# Editing a minibinder against a polyprenyl-pyrophosphate binding protein

The target was a polyprenyl-pyrophosphate binding protein from Alphaproteobacteria.

Target sequence: MKKIILSTVFALGLSVSAVKAEPVQYHFDKSHSSIEFRINHLGFSNFQGEFQGFDGTLLFDEAKPENSSVNVTIDAASIDTDVAALDAHLKKADFFDVAKFPTLSFKSKSIKVTGENTGEITGDLTLHGVTKEVVLLTTLNKAALHPMMKVPAVGFSASTTIKRSDFGVSAYVPAVGDEVTIRIETEAHAK

Starting binder sequence: QMSIPEQLIMLMILADEGKITEEELDEMERELRARAIREGASEETLRLLRMFFEEVRRKLREKQ

This is the structural model for those sequences.
């Protein structure tokens, strides 16, 4: 009697790996981003300026924003109040002392979602060589494909208020206000 | 027509550069205080103005 050869059935195990959502790296569009400050004091008008030079990384997880992070370095010498004499003065030892402290930095530590498009970024601000924890009140304005560049883009607004004396920048306090309002507008694009 | 805050910024800069004398600071203080009073400045505002000029004098003396 002839031998019947039956083909071996291979059990193909399909393992479905769970795809974890991971933060996407975004790069700041410096031409559509600003870091502005205002000195807020009672009975006086505000004066304001911005920092023109900054760079950093945004890791944004749209599905789970709490997994996101941000790290920014700011060139202290890039301060711009539209008044050249005031810019020069603010760079001196009484204020930013840019010869000794050439950079400011912000390093996020945690993110708390507070609403549909709002959150709080807690992180370390280093200014004038002093590091203090601050909270950025943040709004996601838009997350979409950029209409002209055709890459994922995000827009954020953020703000915080600090006391400059907490960072050792106390010249003329309280006559020149201690509270500084920082406002950030940023656009960033994915690689 | 510079506002009082704008004038204070300019005085701060001039003193840092050593381009103003204590006599000129005293005259400017009298003028700005008189203007602030005419414009209805509070006692707190006048105290802050005095403190500002005290600090400008201190910094100017450091430039000697």
């Amino acid at each position: 009697m002839k031998k019947i050869i039956l083909s071996t059935v291979f059990a193909l195990g399909l393992s479905v790996s769970a795809v974890k959502a991971e933060p996407v790296q975004y790069h700041f569009d410096k031409s559509h981003s600003s870091i502005e400050f205002r000195i807020n004091h009672l009975g006086f008008s505000n004066f304001q300026g911005e920092f023109q030079g900054f760079d950093g990384t945004l890791l944004f997880d749209e599905a789970k924003p709490e997994n996101s992070s941000v790290n920014v370095t700011i060139d202290a010498a890039s301060i711009d109040t539209d008044v050249a004499a005031l810019d020069a003065h603010l760079k001196k030892a009484d204020f930013f002392d840019v010869a000794k402290f050439p950079t400011l930095s912000f390093k996020s530590k945690s993110i708390k979602v507070t609403g549909e498009n709002t959150g709080e970024i807690t992180g370390d601000l280093t200014l004038h060589g002093v590091t203090k924890e601050v909270v950025l009140l943040t709004t996601l304005n838009k997350a979409a494909l950029h209409p002209m560049m055709k890459v994922p883009a995000v827009g954020f607004s953020a703000s915080t208020t600090i006391k400059r004396s907490d960072f050792g920048v106390s010249a003329y306090v309280p006559a020149v206000g201690d509270e500084v309002t920082i406002r950030i507008e940023t656009e960033a694009h994915a690689k | 027509q510079m506002s009082i805050p704008e004038q204070l910024i300019m005085l701060m800069i001039l003193a840092d550069e050593g381009k103003i004398t204590e006599e000129e600071l005293d005259e400017m203080e009298r003028e700005l205080r008189a203007r602030a009073i005419r414009e209805g400045a509070s006692e707190e505002t006048l105290r802050l103005l005095r403190m500002f000029f005290e600090e400008v004098r201190r910094k100017l003396r450091e430039k000697q």

All structures and effects on binding described here are a model's predictions, not measurements.

## 1. Binder position 9

The first mutant changed isoleucine 9 to threonine, and it ranked about level with the starting design. In the binder's first helix, Ile9 had packed against the target's Phe47 and Leu86. The smaller, more polar threonine kept only Leu86, which suggested that the Phe47 contact contributed little. The starting design remained the template, the best design so far and the basis for the next mutant.

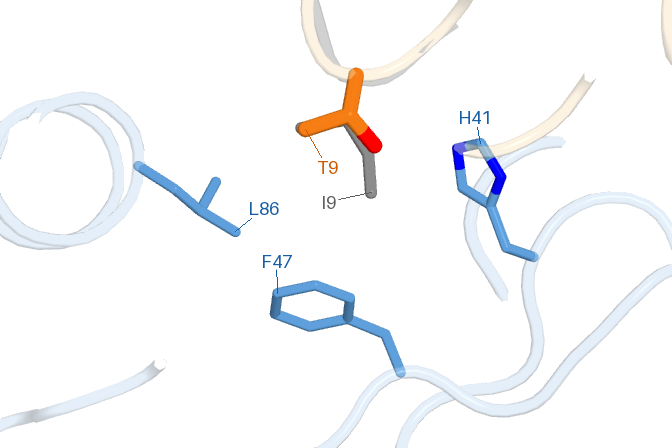
Isoleucine 9 to threonine near target His41, Phe47 and Leu86, with the old side chain gray, the new one orange and target residues blue. Dashes in these pictures mark polar contacts in a single prediction; the description keeps to bonds found in a majority of the models.

## 2. Binder positions 13 and 55

Changing isoleucine 13 to glutamine and glutamate 55 to alanine weakened predicted binding. Ile13 had rested on Ala85 and His89 in a target helix, while Glu55, in the binder's third helix, had lain against the target's Tyr172. The model could not place this mutant reliably, so its contacts were unknown. Making a hydrophobic contact polar and trimming a long side chain could each have been costly. Neither edit was kept.

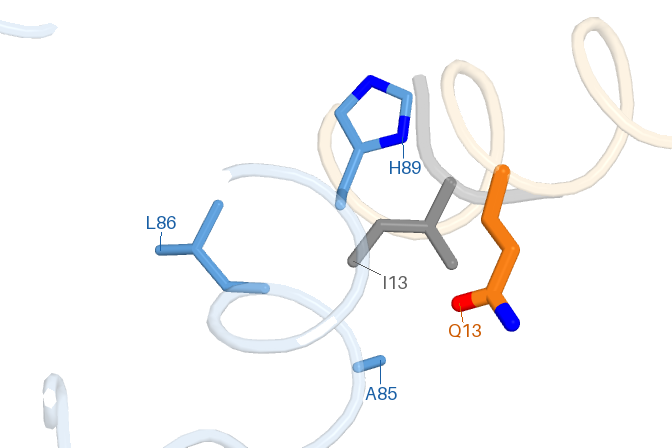
Isoleucine 13 to glutamine, with target Ala85, Leu86 and His89.

## 3. Binder positions 12, 52 and 56

This mutant combined methionine 12 to leucine, phenylalanine 52 to isoleucine and valine 56 to isoleucine. It was far less likely to bind, by the model, and was discarded. All three original residues had packed on the target's Tyr172, with Met12 also reaching His89 and Phe52 reaching Ala175. No dependable arrangement of the complex emerged. Since the replacements were all hydrophobic, shape probably mattered around the tyrosine, though no single edit could be blamed.

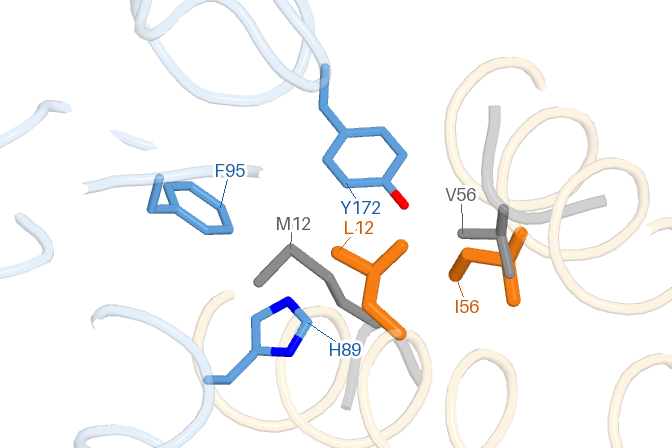
Methionine 12 to leucine and valine 56 to isoleucine, with target His89, Phe95 and Tyr172.

## 4. Binder positions 8 and 45

With leucine 8 to alanine and threonine 45 to glutamine, predicted binding was much stronger. Leu8 had made no consistent target contact, and Ala8 only grazed the target's Leu42. Thr45 had packed on the target's Phe44; the longer glutamine kept that contact, lay against Gly43 and hydrogen-bonded to its backbone.

The binder's Leu49 and Phe52 also gained packing on target Leu42, and its Ile9 reached target His41. The smaller residue at position 8 may have let this stretch of the target settle closer while the glutamine held it, but the edits were not tested separately. This mutant became the template.

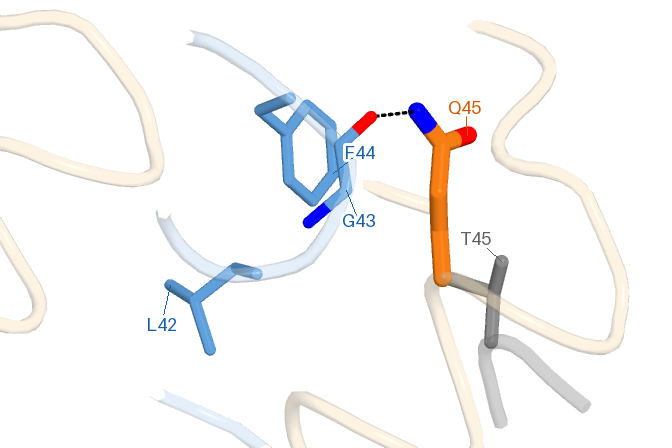
Threonine 45 to glutamine, with target Leu42, Gly43 and Phe44.

## 5. Binder position 56

The edit valine 56 to alanine gave a mutant that ranked better. Alanine still packed on the target's Tyr172, and the contacts nearby shifted. The binder's Asp16 gained a hydrogen bond to Tyr172, and its Met12 moved from target His89 to Phe95. The smaller side chain probably gave the tyrosine room to fit more favorably.

There were apparent costs: Asp16 lost its salt bridge to target Lys92 and came near the like-charged Asp94, and binder Ile13 lost target Leu86. Ala56 was carried into the new template.

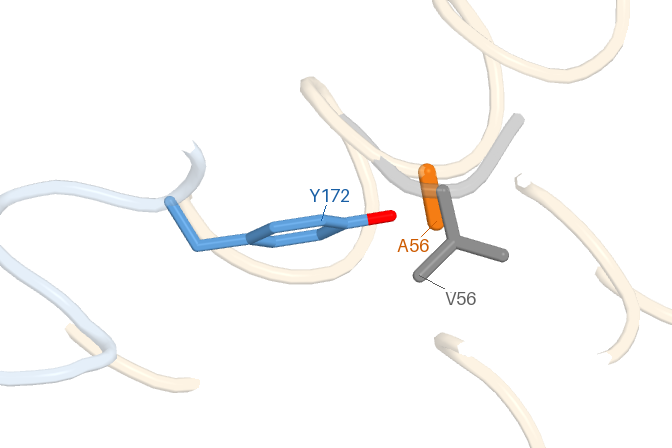
Valine 56 to alanine, with target Tyr172.

## 6. Binder positions 56 and 59

Alanine 56 to aspartate, together with lysine 59 to glycine, was far inferior by the score. Asp56 packed on the target's Tyr172 and hydrogen-bonded to it, but the binder's Asp16 lost its own contacts with that residue, and Met12 returned from target Phe95 to His89. Glycine gave up the salt bridge from Lys59 to target Asp94, and it also tends to destabilize helices. The new hydrogen bond apparently could not offset these losses, and the template stood.

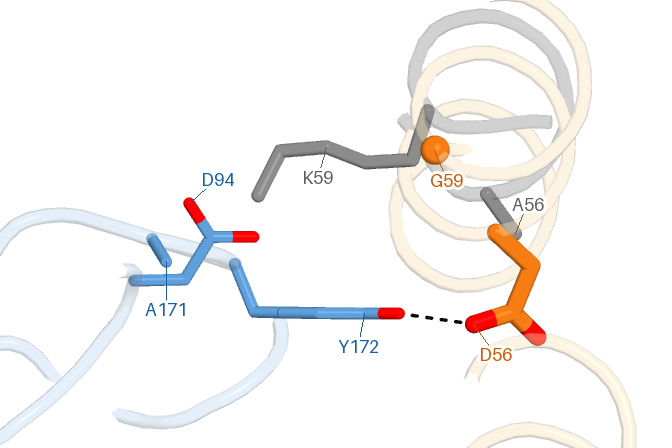
Alanine 56 to aspartate and lysine 59 to glycine, with target Asp94, Ala171 and Tyr172.

## 7. Binder positions 5 and 13

A mutant carrying proline 5 to aspartate and isoleucine 13 to tyrosine was predicted to bind much worse. Pro5, early in the first helix, had packed on the target's His41 and Phe44. Aspartate kept His41 and hydrogen-bonded to target Ser45, but left Phe44. The bulky Tyr13 retained target His89 and lost Ala85. Each edit thus surrendered a nonpolar contact, a plausible reason for the decline. Both were dropped.

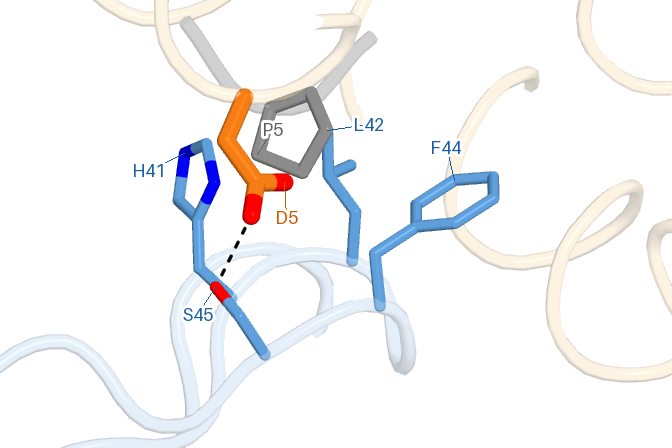
Proline 5 to aspartate, with target His41, Leu42, Phe44 and Ser45.

## 8. Binder position 41

Changing alanine 41 to leucine produced a mutant that ranked worse. From the loop before the binder's third helix, alanine had only brushed the target's Phe44, whereas leucine packed against it. Elsewhere, binder Ile13 regained target Leu86, but binder Phe52 lost target Leu42. Extra bulk at the edge may have disturbed more useful central packing, and the template kept its alanine.

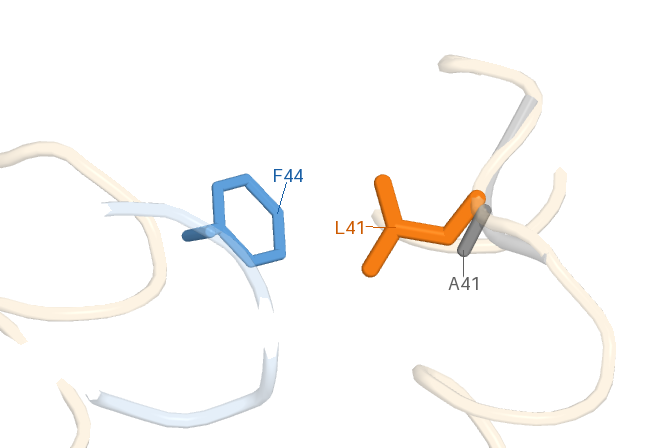
Alanine 41 to leucine, with target Phe44.

## 9. Binder positions 5, 55 and 59

Predicted binding was far weaker after three edits: proline 5 to aspartate, glutamate 55 to glutamine and lysine 59 to phenylalanine. Asp5 again traded target Phe44 for a hydrogen bond to Ser45. Glu55 had packed on target Ala171 and Tyr172 and hydrogen-bonded to the tyrosine's backbone; glutamine kept only the packing on Tyr172. Phe59 lay against target Asp94, Ala171 and Tyr172 but could form no salt bridge. Its broader contact did not appear to repay the combined losses, and none of the edits was retained.

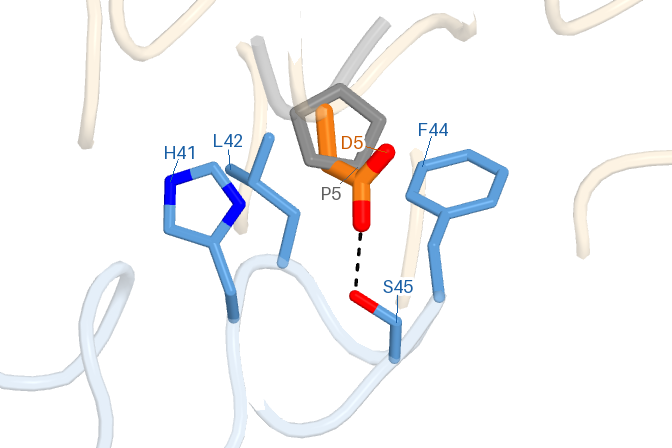
Proline 5 to aspartate, with target His41, Leu42, Phe44 and Ser45.

## 10. Binder positions 12 and 41

Pairing methionine 12 to isoleucine with alanine 41 to leucine made the binder far less likely to bind, by the model. The branched Ile12 kept target Tyr172 but touched His89 in place of Phe95. Leu41 again packed on target Phe44, and binder Gln45 lost both its packing and its hydrogen bond at target Gly43. The decline exceeded that for Leu41 alone, suggesting that flexible methionine suited position 12 better. The template was unchanged.

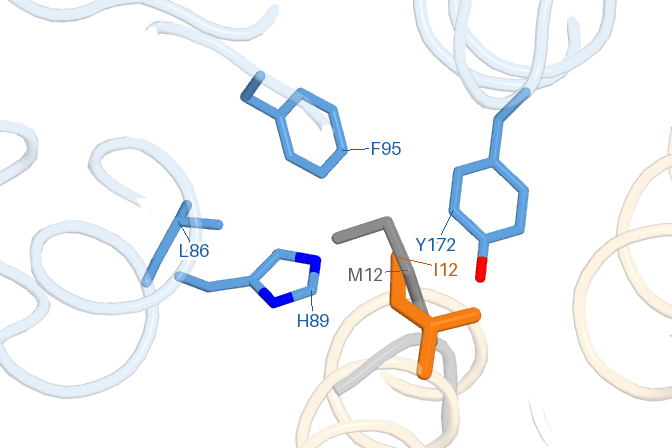
Methionine 12 to isoleucine, with target Leu86, His89, Phe95 and Tyr172.

## 11. Binder position 16

The mutant with aspartate 16 to glutamate was inferior by the score. Like aspartate, glutamate hydrogen-bonded to the target's His89 and Tyr172 and sat near Asp94. However, binder Met12 lost target Phe95 and binder Ala56 lost Tyr172, while Phe52 picked up target Val176. One extra methylene seemed to preserve the polar contacts at the expense of the surrounding fit, so Asp16 stayed.

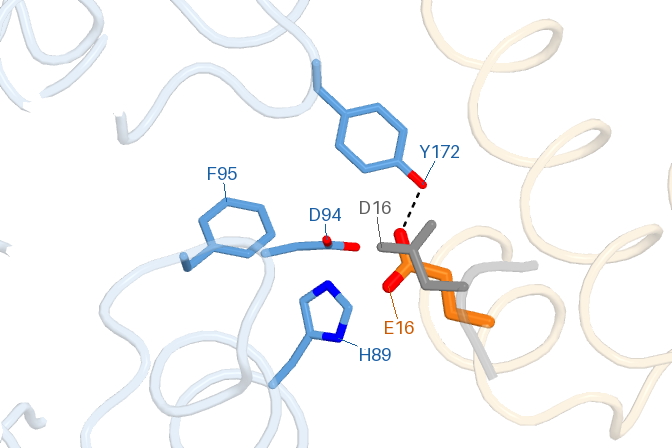
Aspartate 16 to glutamate, with target His89, Asp94, Phe95 and Tyr172.

## 12. Binder positions 4, 36 and 59

Together, isoleucine 4 to threonine, alanine 36 to glutamine and lysine 59 to glutamate ranked far worse. Ile4 had packed on the target's Phe44, which Ala36 in the second helix had touched lightly. The predicted complex was too uncertain to show new contacts. Reversing the charge that had paired with target Asp94 could have caused repulsion, and the two polar replacements may have suited Phe44 poorly. All three edits were set aside.

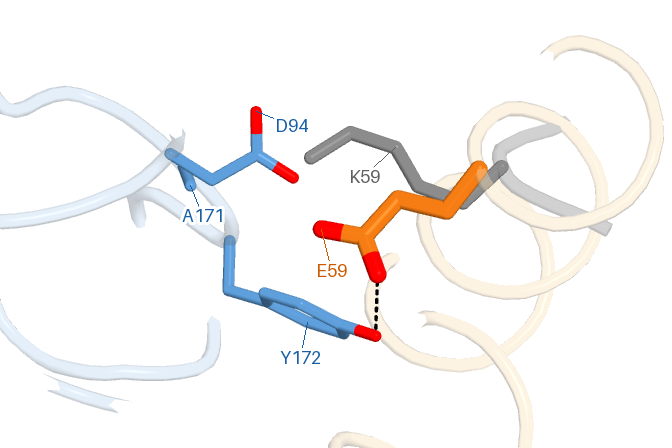
Lysine 59 to glutamate, with target Asp94, Ala171 and Tyr172.

## 13. Binder position 36

With alanine 36 to serine as its only edit, the binder was predicted to bind worse. Both residues made only marginal contact with the target's Phe44, so the contacts did not explain the result. Serine's lower helix propensity was one possible cause. The template retained Ala36.

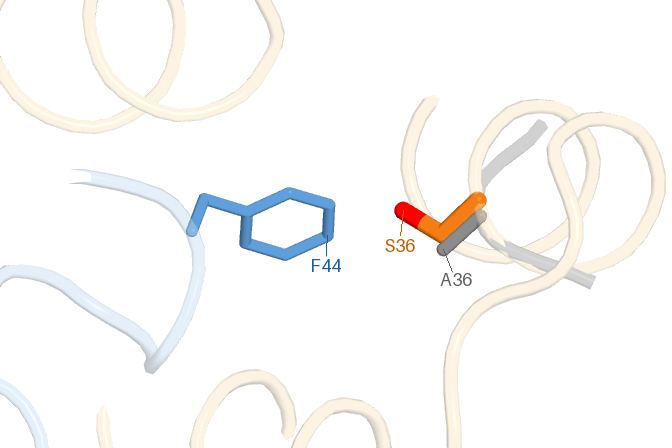
Alanine 36 to serine, with target Phe44.

## 14. Binder positions 17, 41 and 45

This mutant carried glutamate 17 to aspartate, alanine 41 to phenylalanine and glutamine 45 to phenylalanine. It was far inferior by the score and was not kept. Asp17 preserved the salt bridge from Glu17 to target Lys92. Both new rings packed on target Phe44, and Phe45 also reached Leu42, but the hydrogen bond to target Gly43 disappeared. Binder Ile4 lost Phe44 as well, and Met12 lost target Phe95. The rings may have displaced contacts that fitted better.

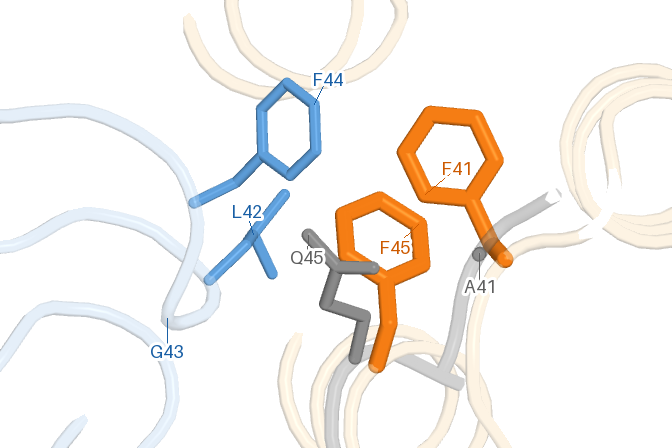
Glutamine 45 to phenylalanine and alanine 41 to phenylalanine, with target Leu42, Gly43 and Phe44.

## 15. Binder positions 16, 49 and 56

Aspartate 16 to threonine, leucine 49 to tryptophan and alanine 56 to lysine left predicted binding much weaker. In the template, Asp16 had hydrogen-bonded to target His89 and Tyr172, Leu49 had packed on Leu42, and Ala56 had sat against Tyr172. The model found no convincing placement for the mutant. Lost hydrogen bonds or crowding by either large side chain could have been responsible, and the template stood.

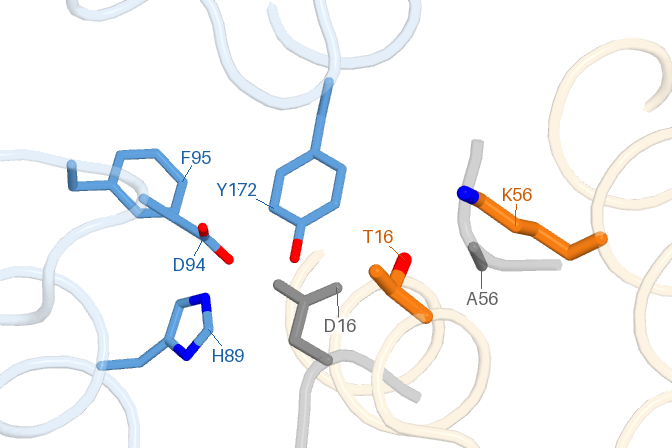
Aspartate 16 to threonine and alanine 56 to lysine, with target His89, Asp94, Phe95 and Tyr172.

## 16. Binder position 51

Changing methionine 51 to tyrosine made the binder less likely to bind, by the model. Both side chains packed on the target's Pro174. One helical turn away, however, binder Glu55 lost target Ala171 and its hydrogen bond to the Tyr172 backbone. The rigid ring may have nudged this target loop away from the third helix. The edit was dropped.

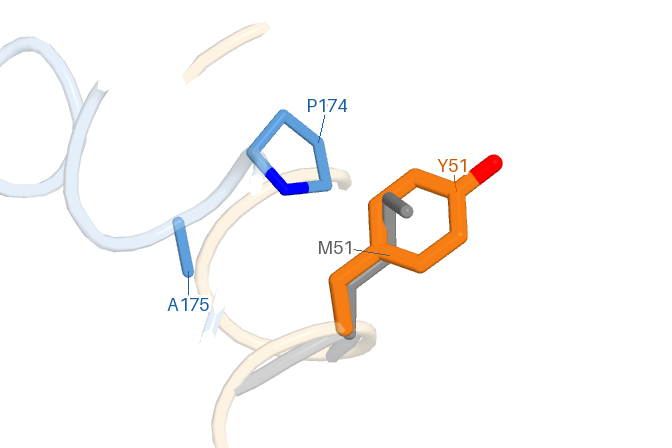
Methionine 51 to tyrosine, with target Pro174 and Ala175.

## 17. Binder positions 9, 39 and 51

The combination of isoleucine 9 to threonine, glutamate 39 to glutamine and methionine 51 to leucine was superior by the score. Thr9 kept target Leu86 and gave up His41. Position 39, in the second helix, had no lasting target contact before or after its charge was removed. Leu51 packed on target Pro174, as methionine had. The contacts offered no clear explanation, and although Thr9 alone had made little difference in the starting design, no edit could be singled out here. All three were kept.

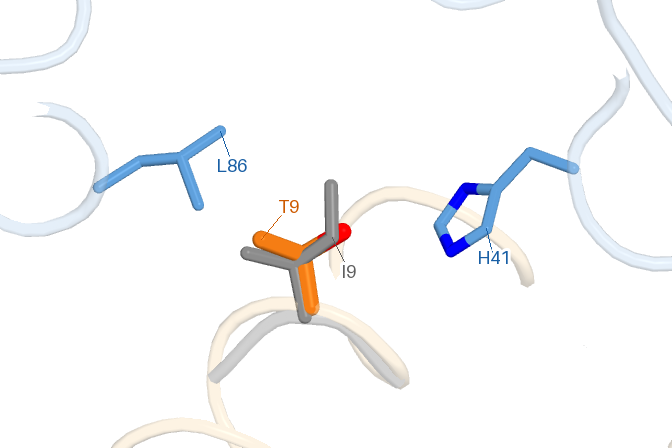
Isoleucine 9 to threonine, with target His41 and Leu86.

## The final design and what the target favors

Mutant 17 was the best design overall. It ranked far better than the start, with a confidently predicted interface, and carried Ala8, Thr9, Gln39, Gln45, Leu51 and Ala56.

Final binder sequence: QMSIPEQATMLMILADEGKITEEELDEMERELRARAIRQGASEEQLRLLRLFFEEARRKLREKQ

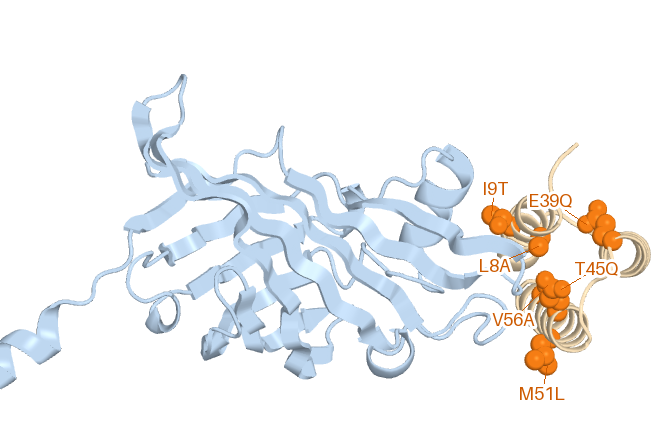
The whole final complex, with the target pale blue, the binder pale orange and side chains that differ from the start as orange spheres.

The predictions favored a close fit around the target's Tyr172. On the binder, this meant flexible Met12, aromatic Phe52, small Ala56, and a short acidic Asp16 that hydrogen-bonded to both Tyr172 and target His89. Binder Glu55 held the tyrosine's backbone, while Lys59 and Glu17 paired with target Asp94 and Lys92. Several of these preferences rested on combined edits or contacts alone and were less certain.

Along the target's His41 to Phe44, the model favored nonpolar binder residues at positions 4, 5, 48 and 49, with Ala8 and a Gln45 that reached the Gly43 backbone. Aliphatic side chains suited binder position 13, against the target helix, and position 51, against target Pro174. Binder position 9 tolerated threonine.

On the binder, the predictions argued against added bulk at position 41, tyrosine at 51, serine at 36 and a longer acid at 16. Every mutant that gave up Pro5 or Lys59 also ranked far worse, though always alongside other edits. In the model, a new contact seldom paid when it displaced existing packing or hydrogen bonds.